# Nanobody mutations against a ChrR-like cupin

Target, a ChrR-like cupin domain-containing protein from Actinomycetes: MKNEREFFSPDTMQWRTGPQPGTAERILSRDEADPEALTRLVRWEPGLDTSLSGVIRHEWVEEVYLLEGDLHDLTLDQTFRAGDFAARPPGMEHGPYRTTGGCVMLEIRYRP

Starting nanobody, numbered sequentially like the target: EVQLVESGGGLVQAGGSLRLSCVASGITLGDKPLAWYRQPPGNERDWVATINGGIPYYADSVKGRFTVSRDNAKNTLYLQMNSLEPEDTATYYCWDYNREIWGQGTLVTVSS

Structure prediction before any mutation:
């Protein structure tokens, strides 16, 4: 279960290199017993393109809310922007993506 | 526990060959998209090769010299490195796009 933490400002946190190349993250909440269960801000650098992976799928539930910038879904051939949302059950195929100007999103990951 | 473990690194003279292995545990690699990256001393990690659905992709700097492959029976990703150059000196990491995890790395040193 994710750790208890009352309101705080993520703006005081350093951006750390994310696991995906070309990304940085601020981990806002995590389950110490399951490192893949987390809530984070993730930032994609301008020009990042994930075409090499093709579609991917995670073993966790993932919800994504775009906060800033642009994200082009290469499978849907459609660009998404701040305010757009995705809900991905485990095993849902998604991506690949490209961003022109970079983007920031809130990602919420948990197990069913 | 899910882990990727690289091996096969070592010291080799320019023009030599090495084969790196990345053994997965806690997951089945299957046809999942997988990659090799490398981090030269004092530098950022660089993409080397990706295999996705049996189709390999290579960075320009290694085309014709390196071959990525996978053996699903052994749950292992390989990187065959031929005609090694001193510029190939780096710690080599495997990357699982779906799980967003890295291995711990294996050091390759190419002497002139």
């Amino acid at each position: 279960m994710k750790n208890e933490r009352e309101f705080f400002s993520p703006d005081t946190m350093q951006w750390r290199t994310g696991p995906q190349p070309g990304t940085a993250e601020r981990i806002l909440s995590r389950d110490e017993a399951d490192p893949e269960a987390l809530t984070r801000l993730v930032r994609w650098e301008p020009g990042l393109d994930t075409s090499l992976s093709g579609v991917i799928r995670h073993e966790w539930v993932e919800e994504v809310y775009l906060l800033e910038g642009d994200l082009h879904d290469l499978t849907l051939d459609q660009t998404f922007r701040a305010g757009d949302f995705a809900a991905r059950p485990p095993g849902m195929e998604h991506g690949p993506y490209r961003t022109t100007g970079g983007c920031v999103m809130l990602e919420i990951r948990y197990r069913p | 526990e899910v882990q990727l473990v690289e091996s096969g690194g070592g010291l080799v003279q320019a023009g030599g060959s090495l084969r790196l292995s990345c053994v997965a545990s806690g997951i089945t690699l299957g046809d999942k998209p997988l990659a090799w990256y490398r981090q030269p001393p004092g530098n950022e990690r660089d993409w080397v090769a990706t295999i996705n659905g049996g189709i390999p992709y290579y960075a320009d700097s290694v085309k014709g010299r390196f071959t990525v492959s996978r053996d699903n029976a052994k749950n292992t990703l390989y990187l065959q490195m031929n005609s090694l150059e001193p510029e190939d000196t780096a710690t080599y990491y495997c990357w699982d796009y779906n799980r967003e995890i890295w291995g711990q790395g294996t050091l390759v040193t190419v002497s002139s």

All structures and binding outcomes here are computed, and none has been measured.

## CDR3 and its neighboring loops

How does W95F+Y97F+N98S alter the binder's predicted interaction with the target?

Result: The modelled interaction is diminished, so the starting design remains the parent sequence, the best so far. Binder F95 and F97 keep their predecessors' packing partners. S98 retains a backbone hydrogen bond to target H58 but loses N98's packing against target I56 and R57 and its bond to the R57 backbone. Serine may be too short, though its effect is not isolated.

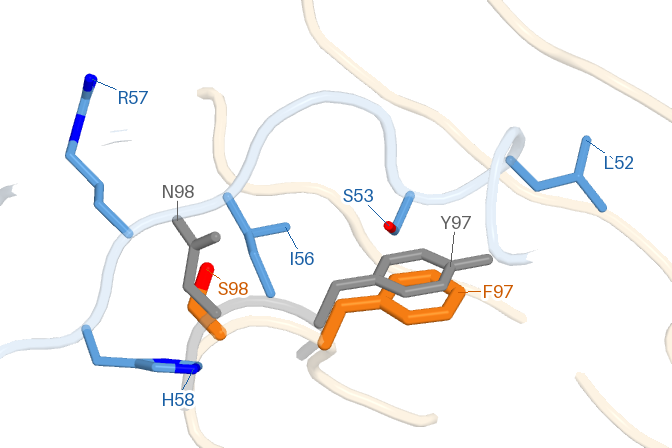
N98S and Y97F, with old side chains gray, new ones orange, and target L52, S53, I56, R57 and H58 blue. Dashes in these pictures mark polar contacts in a single prediction; the discussion ignores those that don't recur across predictions.

Relative to the parent sequence, is P33K+Y57N+I101L predicted to bind more tightly or more loosely?

Result: Far more loosely, with no reliable binding position predicted. In the parent, binder P33 rests against target S53, Y57 lies on target L52, and I101 only grazes target E36. A long, charged lysine may fit poorly where compact proline sits.

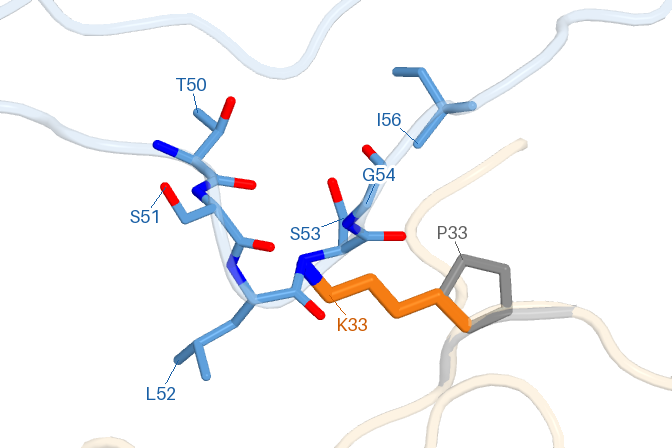
P33K, overlaid on the parent's pose, near target L52, S53 and G54.

Is Y57V+W95T likely to reinforce the interaction?

Result: No, it is predicted to undermine it severely, leaving no dependable model of the complex. The parent's W95 covers target P19, Q20 and P21, while Y57 meets target L52. Aromatic rings pack well against proline, so losing the ring at 95 is a plausible cause, although Y57V may contribute.

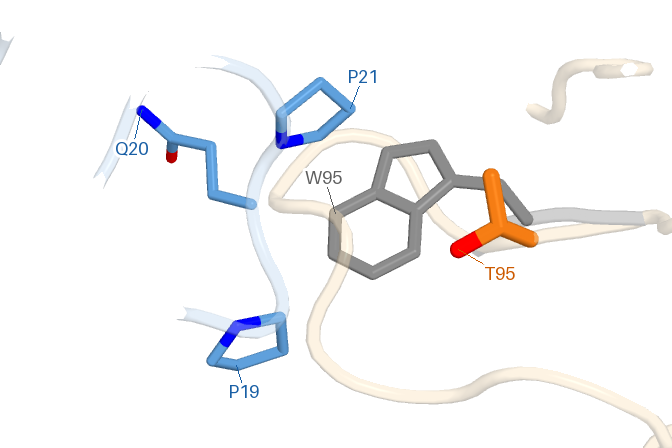
W95T, superimposed on the parent's pose, beside target P19, Q20 and P21.

## The CDR1 edge

What does K32R do to the predicted interaction?

Result: The modelled interaction is enhanced, and K32R joins the parent sequence. Binder K32 has no consistent target contact, whereas R32 forms a salt bridge with target E59. Lysine and arginine are both positive, so arginine's longer reach and broader hydrogen-bonding group probably make the difference.

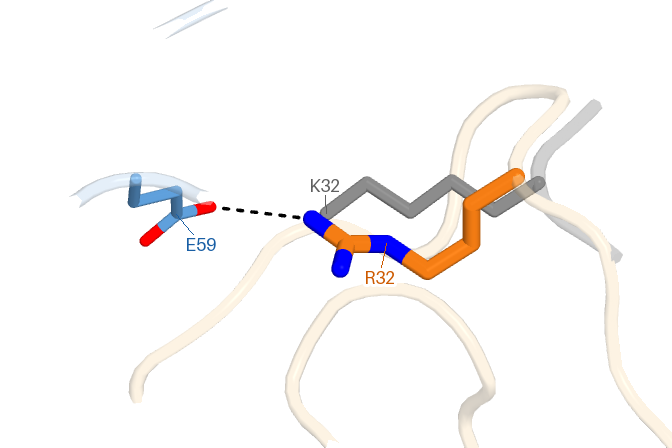
K32R beside target E59.

Is the D31L variant expected to be a tighter or a looser binder than this parent?

Result: Looser, by prediction, so D31 stays. The binder's aspartate only brushes target R57, and leucine finds no lasting partner. A weak charge attraction may be lost, but such sparse contacts explain little.

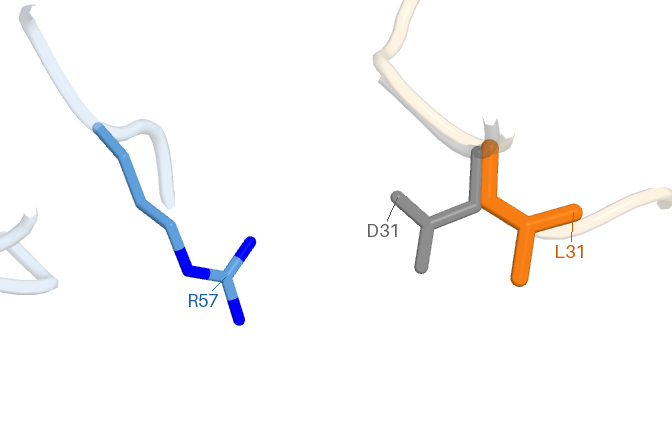
D31L near target R57.

## The surface facing target L52 and S53

Is the interaction likely to be strengthened by T50E+Y57N+Y97F?

Result: No, it is predicted to be greatly weakened, and the binder cannot be placed with confidence. In the parent, binder T50 grazes target L52, Y57 packs against that leucine, and Y97 meets target S53. Glutamate beside a hydrophobic side chain could be costly, but the three effects cannot be separated.

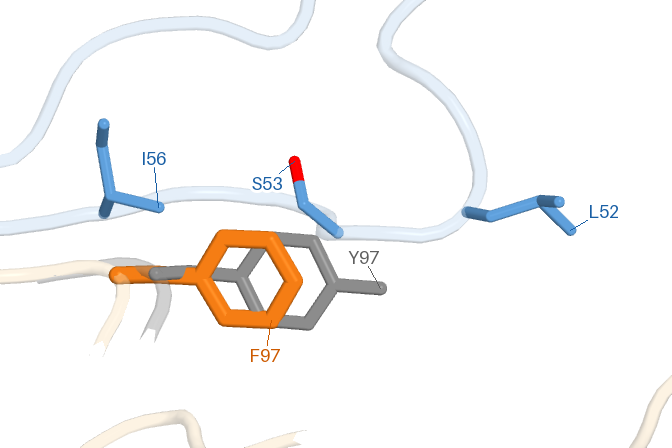
Y97F with target L52, S53 and I56.

How does I55T+Y97F change the modelled interaction?

Result: Predicted binding is diminished, and the parent stands. Binder position 55 has no consistent target contact before or after. F97 still meets target S53, but binder Y57 loses its packing against target L52. The missing tyrosine hydroxyl or a shift in CDR2 could matter; the contacts do not settle which.

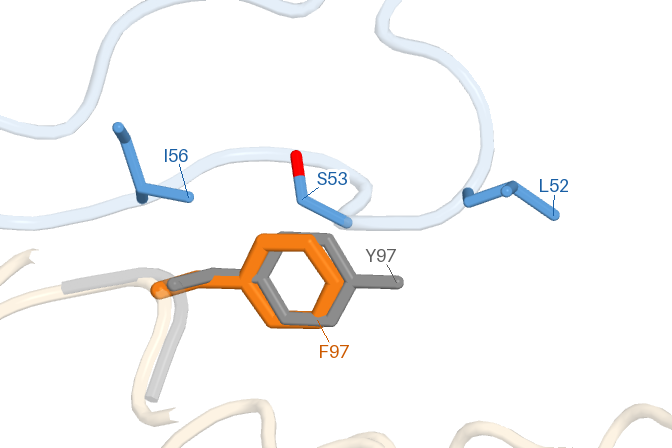
Y97F beside target L52, S53 and I56.

Compared with the parent sequence, is P33E+Y57N+Y97K computed to be tighter or looser?

Result: Much looser in the prediction, which yields no trustworthy complex. The parent's P33 and Y97 both lie against target S53, with Y57 on neighboring target L52. Placing two charges against this uncharged patch may be unfavorable.

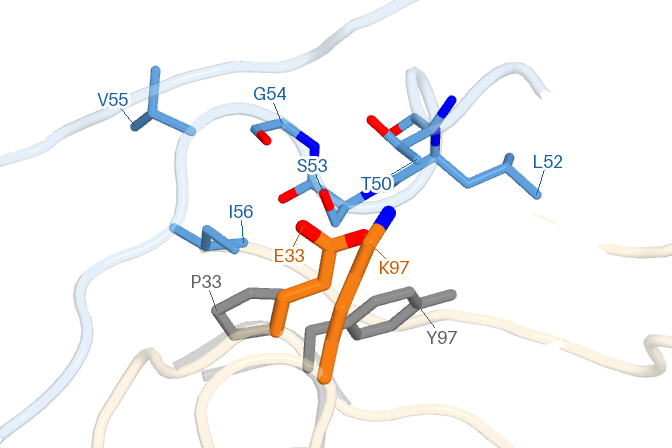
Y97K and P33E, overlaid on the parent's pose, near target L52, S53, G54, V55 and I56.

Is Y97R+R99I+E100Y likely to reinforce binding?

Result: No, predicted binding is badly undermined, with no clear docking position. Besides replacing the ring against target S53, the variant removes the charges behind the parent's CDR3 salt bridges: binder R99 with target E36 and E59, and binder E100 with target R40 and R109. Neutral replacements cannot form these pairs, which probably contributes.

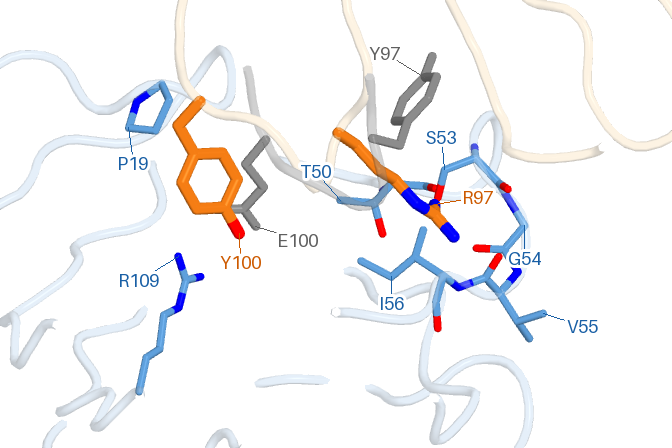
E100Y and Y97R, placed on the parent's pose, with target P19, S53, I56 and R109.

What effect does P33R+Y97H have on the predicted interaction?

Result: The modelled interaction is greatly diminished, and its geometry is uncertain. Both mutations replace binder residues that rest on target S53. Arginine may crowd the site, while histidine offers a smaller, more polar ring. The parent still carries only K32R.

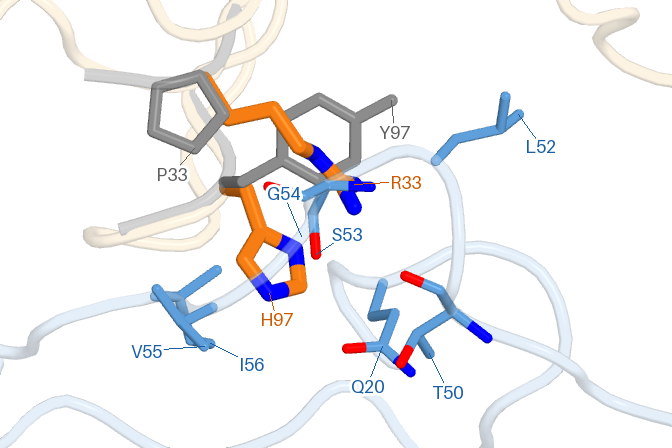
P33R and Y97H, superimposed on the parent's pose, near target Q20, L52, S53 and I56.

## CDR2 and CDR3 against the target's loops

Is Y57K+W95Y predicted to bind more tightly or more loosely than the parent sequence?

Result: More tightly in the model, and both mutations are carried forward. Binder Y95 packs against target P21, whereas the parent's W95 meets target P19 and Q20, and binder E100 gains contact with P19. K57 gives up Y57's packing and only skims target S51 and L52, so a ring at 57 is dispensable here. Tyrosine at 95 may suit the proline-rich loop better, but neither mutation is tested alone.

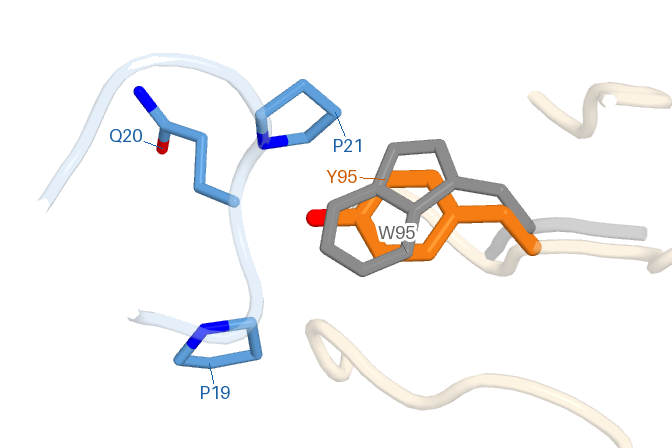
W95Y with target P19, Q20 and P21.

Is the interaction likely to be reinforced by Y95F+N98H?

Result: No, it is expected to be undermined, and neither mutation is kept. Binder F95 adds target P19 to its contact with P21. H98 preserves the hydrogen bonds to target R57 and H58 and adds packing against target I56. These contacts do not explain the decline: touching more of the target does not guarantee a better prediction.

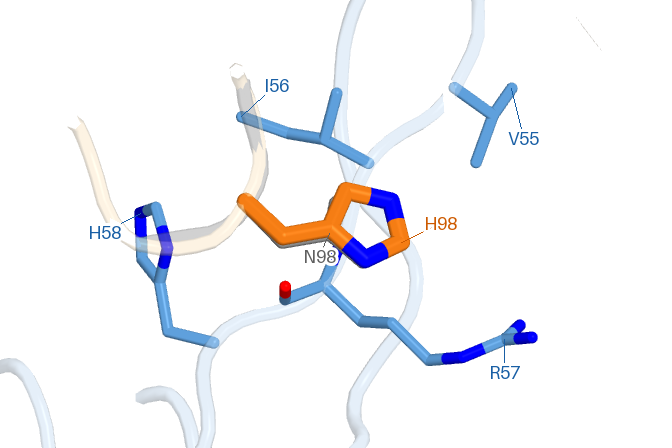
N98H beside target V55, I56, R57 and H58.

How does L29I+N52H+P56I alter the computed interaction?

Result: Predicted binding is enhanced, and all three mutations enter the parent sequence. Binder H52 keeps N52's hydrogen bond to the backbone of target S53 and adds packing against target V55. Binder K57 also gains a hydrogen bond to the backbone of target S51. Histidine's ability to bond and pack at once may help, though its effect is not isolated. Binder positions 29 and 56 have no stable target contact before or after, but could contribute by shaping their loops.

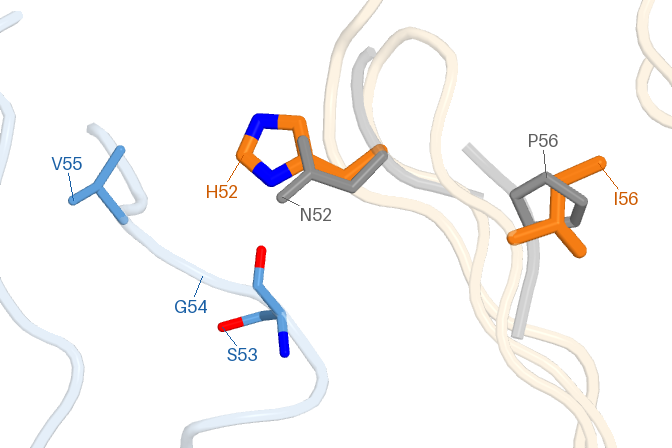
N52H and P56I with target S53, G54 and V55.

Against this parent, is Y95E+Y97K+E100F expected to be a tighter or a looser binder?

Result: Far looser by prediction, with no credible fit to the target. Charged side chains replace the binder's rings against target P21 and S53, while phenylalanine at 100 cannot form the salt bridges to target R40 and R109. Putting charges on uncharged surfaces and a nonpolar ring beside two arginines probably mismatches both parts of the site.

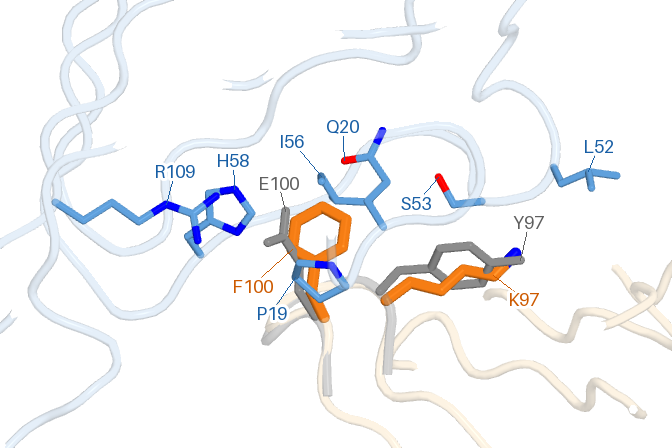
E100F and Y97K, overlaid on the parent's pose, near target P19, S53, H58 and R109.

Is K57F+N98E+R99Y likely to reinforce the interaction?

Result: No, it is predicted to undermine it sharply, with no convincing bound arrangement. Phenylalanine's side chain cannot reproduce binder K57's hydrogen bond to target S51, and tyrosine cannot replace R99's salt bridges to target E36 and E59. Glutamate lacks the amide with which N98 can donate a hydrogen bond to the target R57 backbone. Any of these losses could contribute.

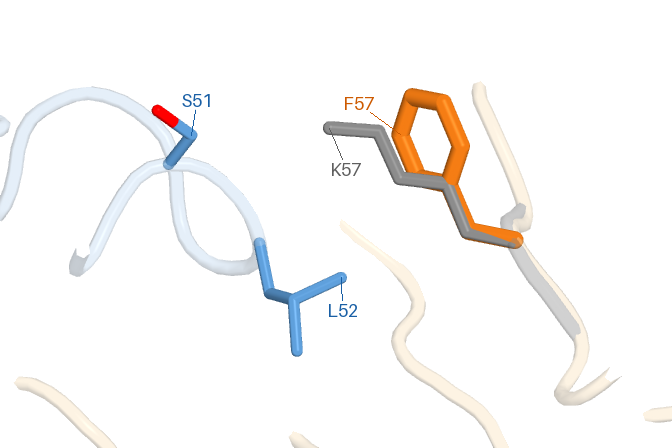
K57F, placed on the parent's pose, beside target S51 and L52.

How does Y97G alter the predicted interaction?

Result: The modelled interaction is greatly diminished, and the binder no longer has a well-defined position, so Y97 stays. In the parent, this tyrosine rests against target S53. Glycine removes the side chain and may also make CDR3 more flexible. Because the mutation comes alone, the loss can be assigned to position 97.

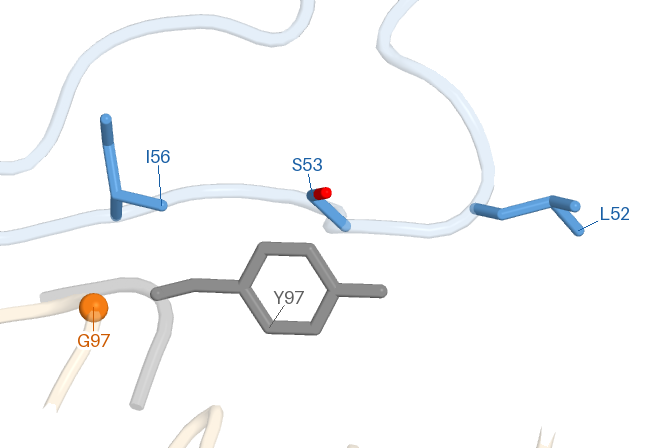
Y97G, superimposed on the parent's pose, near target L52, S53 and I56.

## The whole interface

The best design carries L29I+K32R+N52H+P56I+Y57K+W95Y. It is predicted to bind far better than the starting nanobody, and its interface is modelled with confidence.

Final sequence: EVQLVESGGGLVQAGGSLRLSCVASGITIGDRPLAWYRQPPGNERDWVATIHGGIIKYADSVKGRFTVSRDNAKNTLYLQMNSLEPEDTATYYCYDYNREIWGQGTLVTVSS

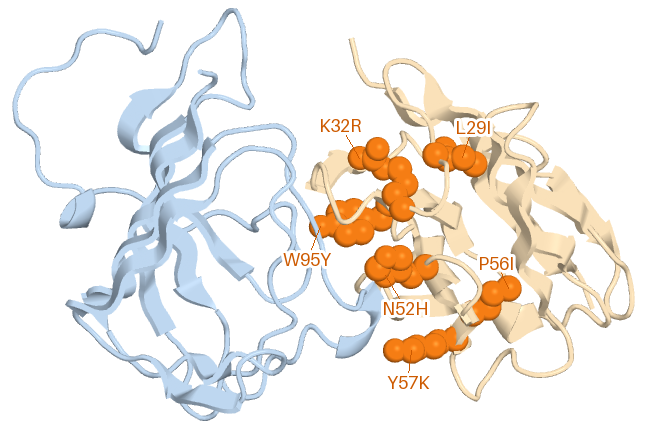
The final complex, with the target pale blue, the binder pale orange, and side chains that differ from the start as orange spheres.

The predictions favor a binder whose CDR3 combines aromatic packing with matched charges. Tyrosines at 95 and 97 lie against target P21 and S53, and N98 hydrogen-bonds to target R57 and H58. A positive R99 pairs with target E36 and E59 despite the nearby target R111, while a negative E100 pairs with target R40 and R109. In CDR1, arginine at 32 also reaches target E59, the only gain traced to a single mutation.

Around these, the models favor compact P33 against target S53, and hydrogen-bonding H52 and K57 along the target backbone at S53 and S51, though the evidence for these three comes from combined mutations. Framework residues Y37 and W102 cover target P21 and W47 covers target L52; none of them is varied.

The predictions argue against losing the ring at 95 or 97, placing charges at 33 or 97, and neutralizing 99 or 100. Every variant that replaces Y97, even with phenylalanine, is predicted to bind less well, although only glycine is tested alone.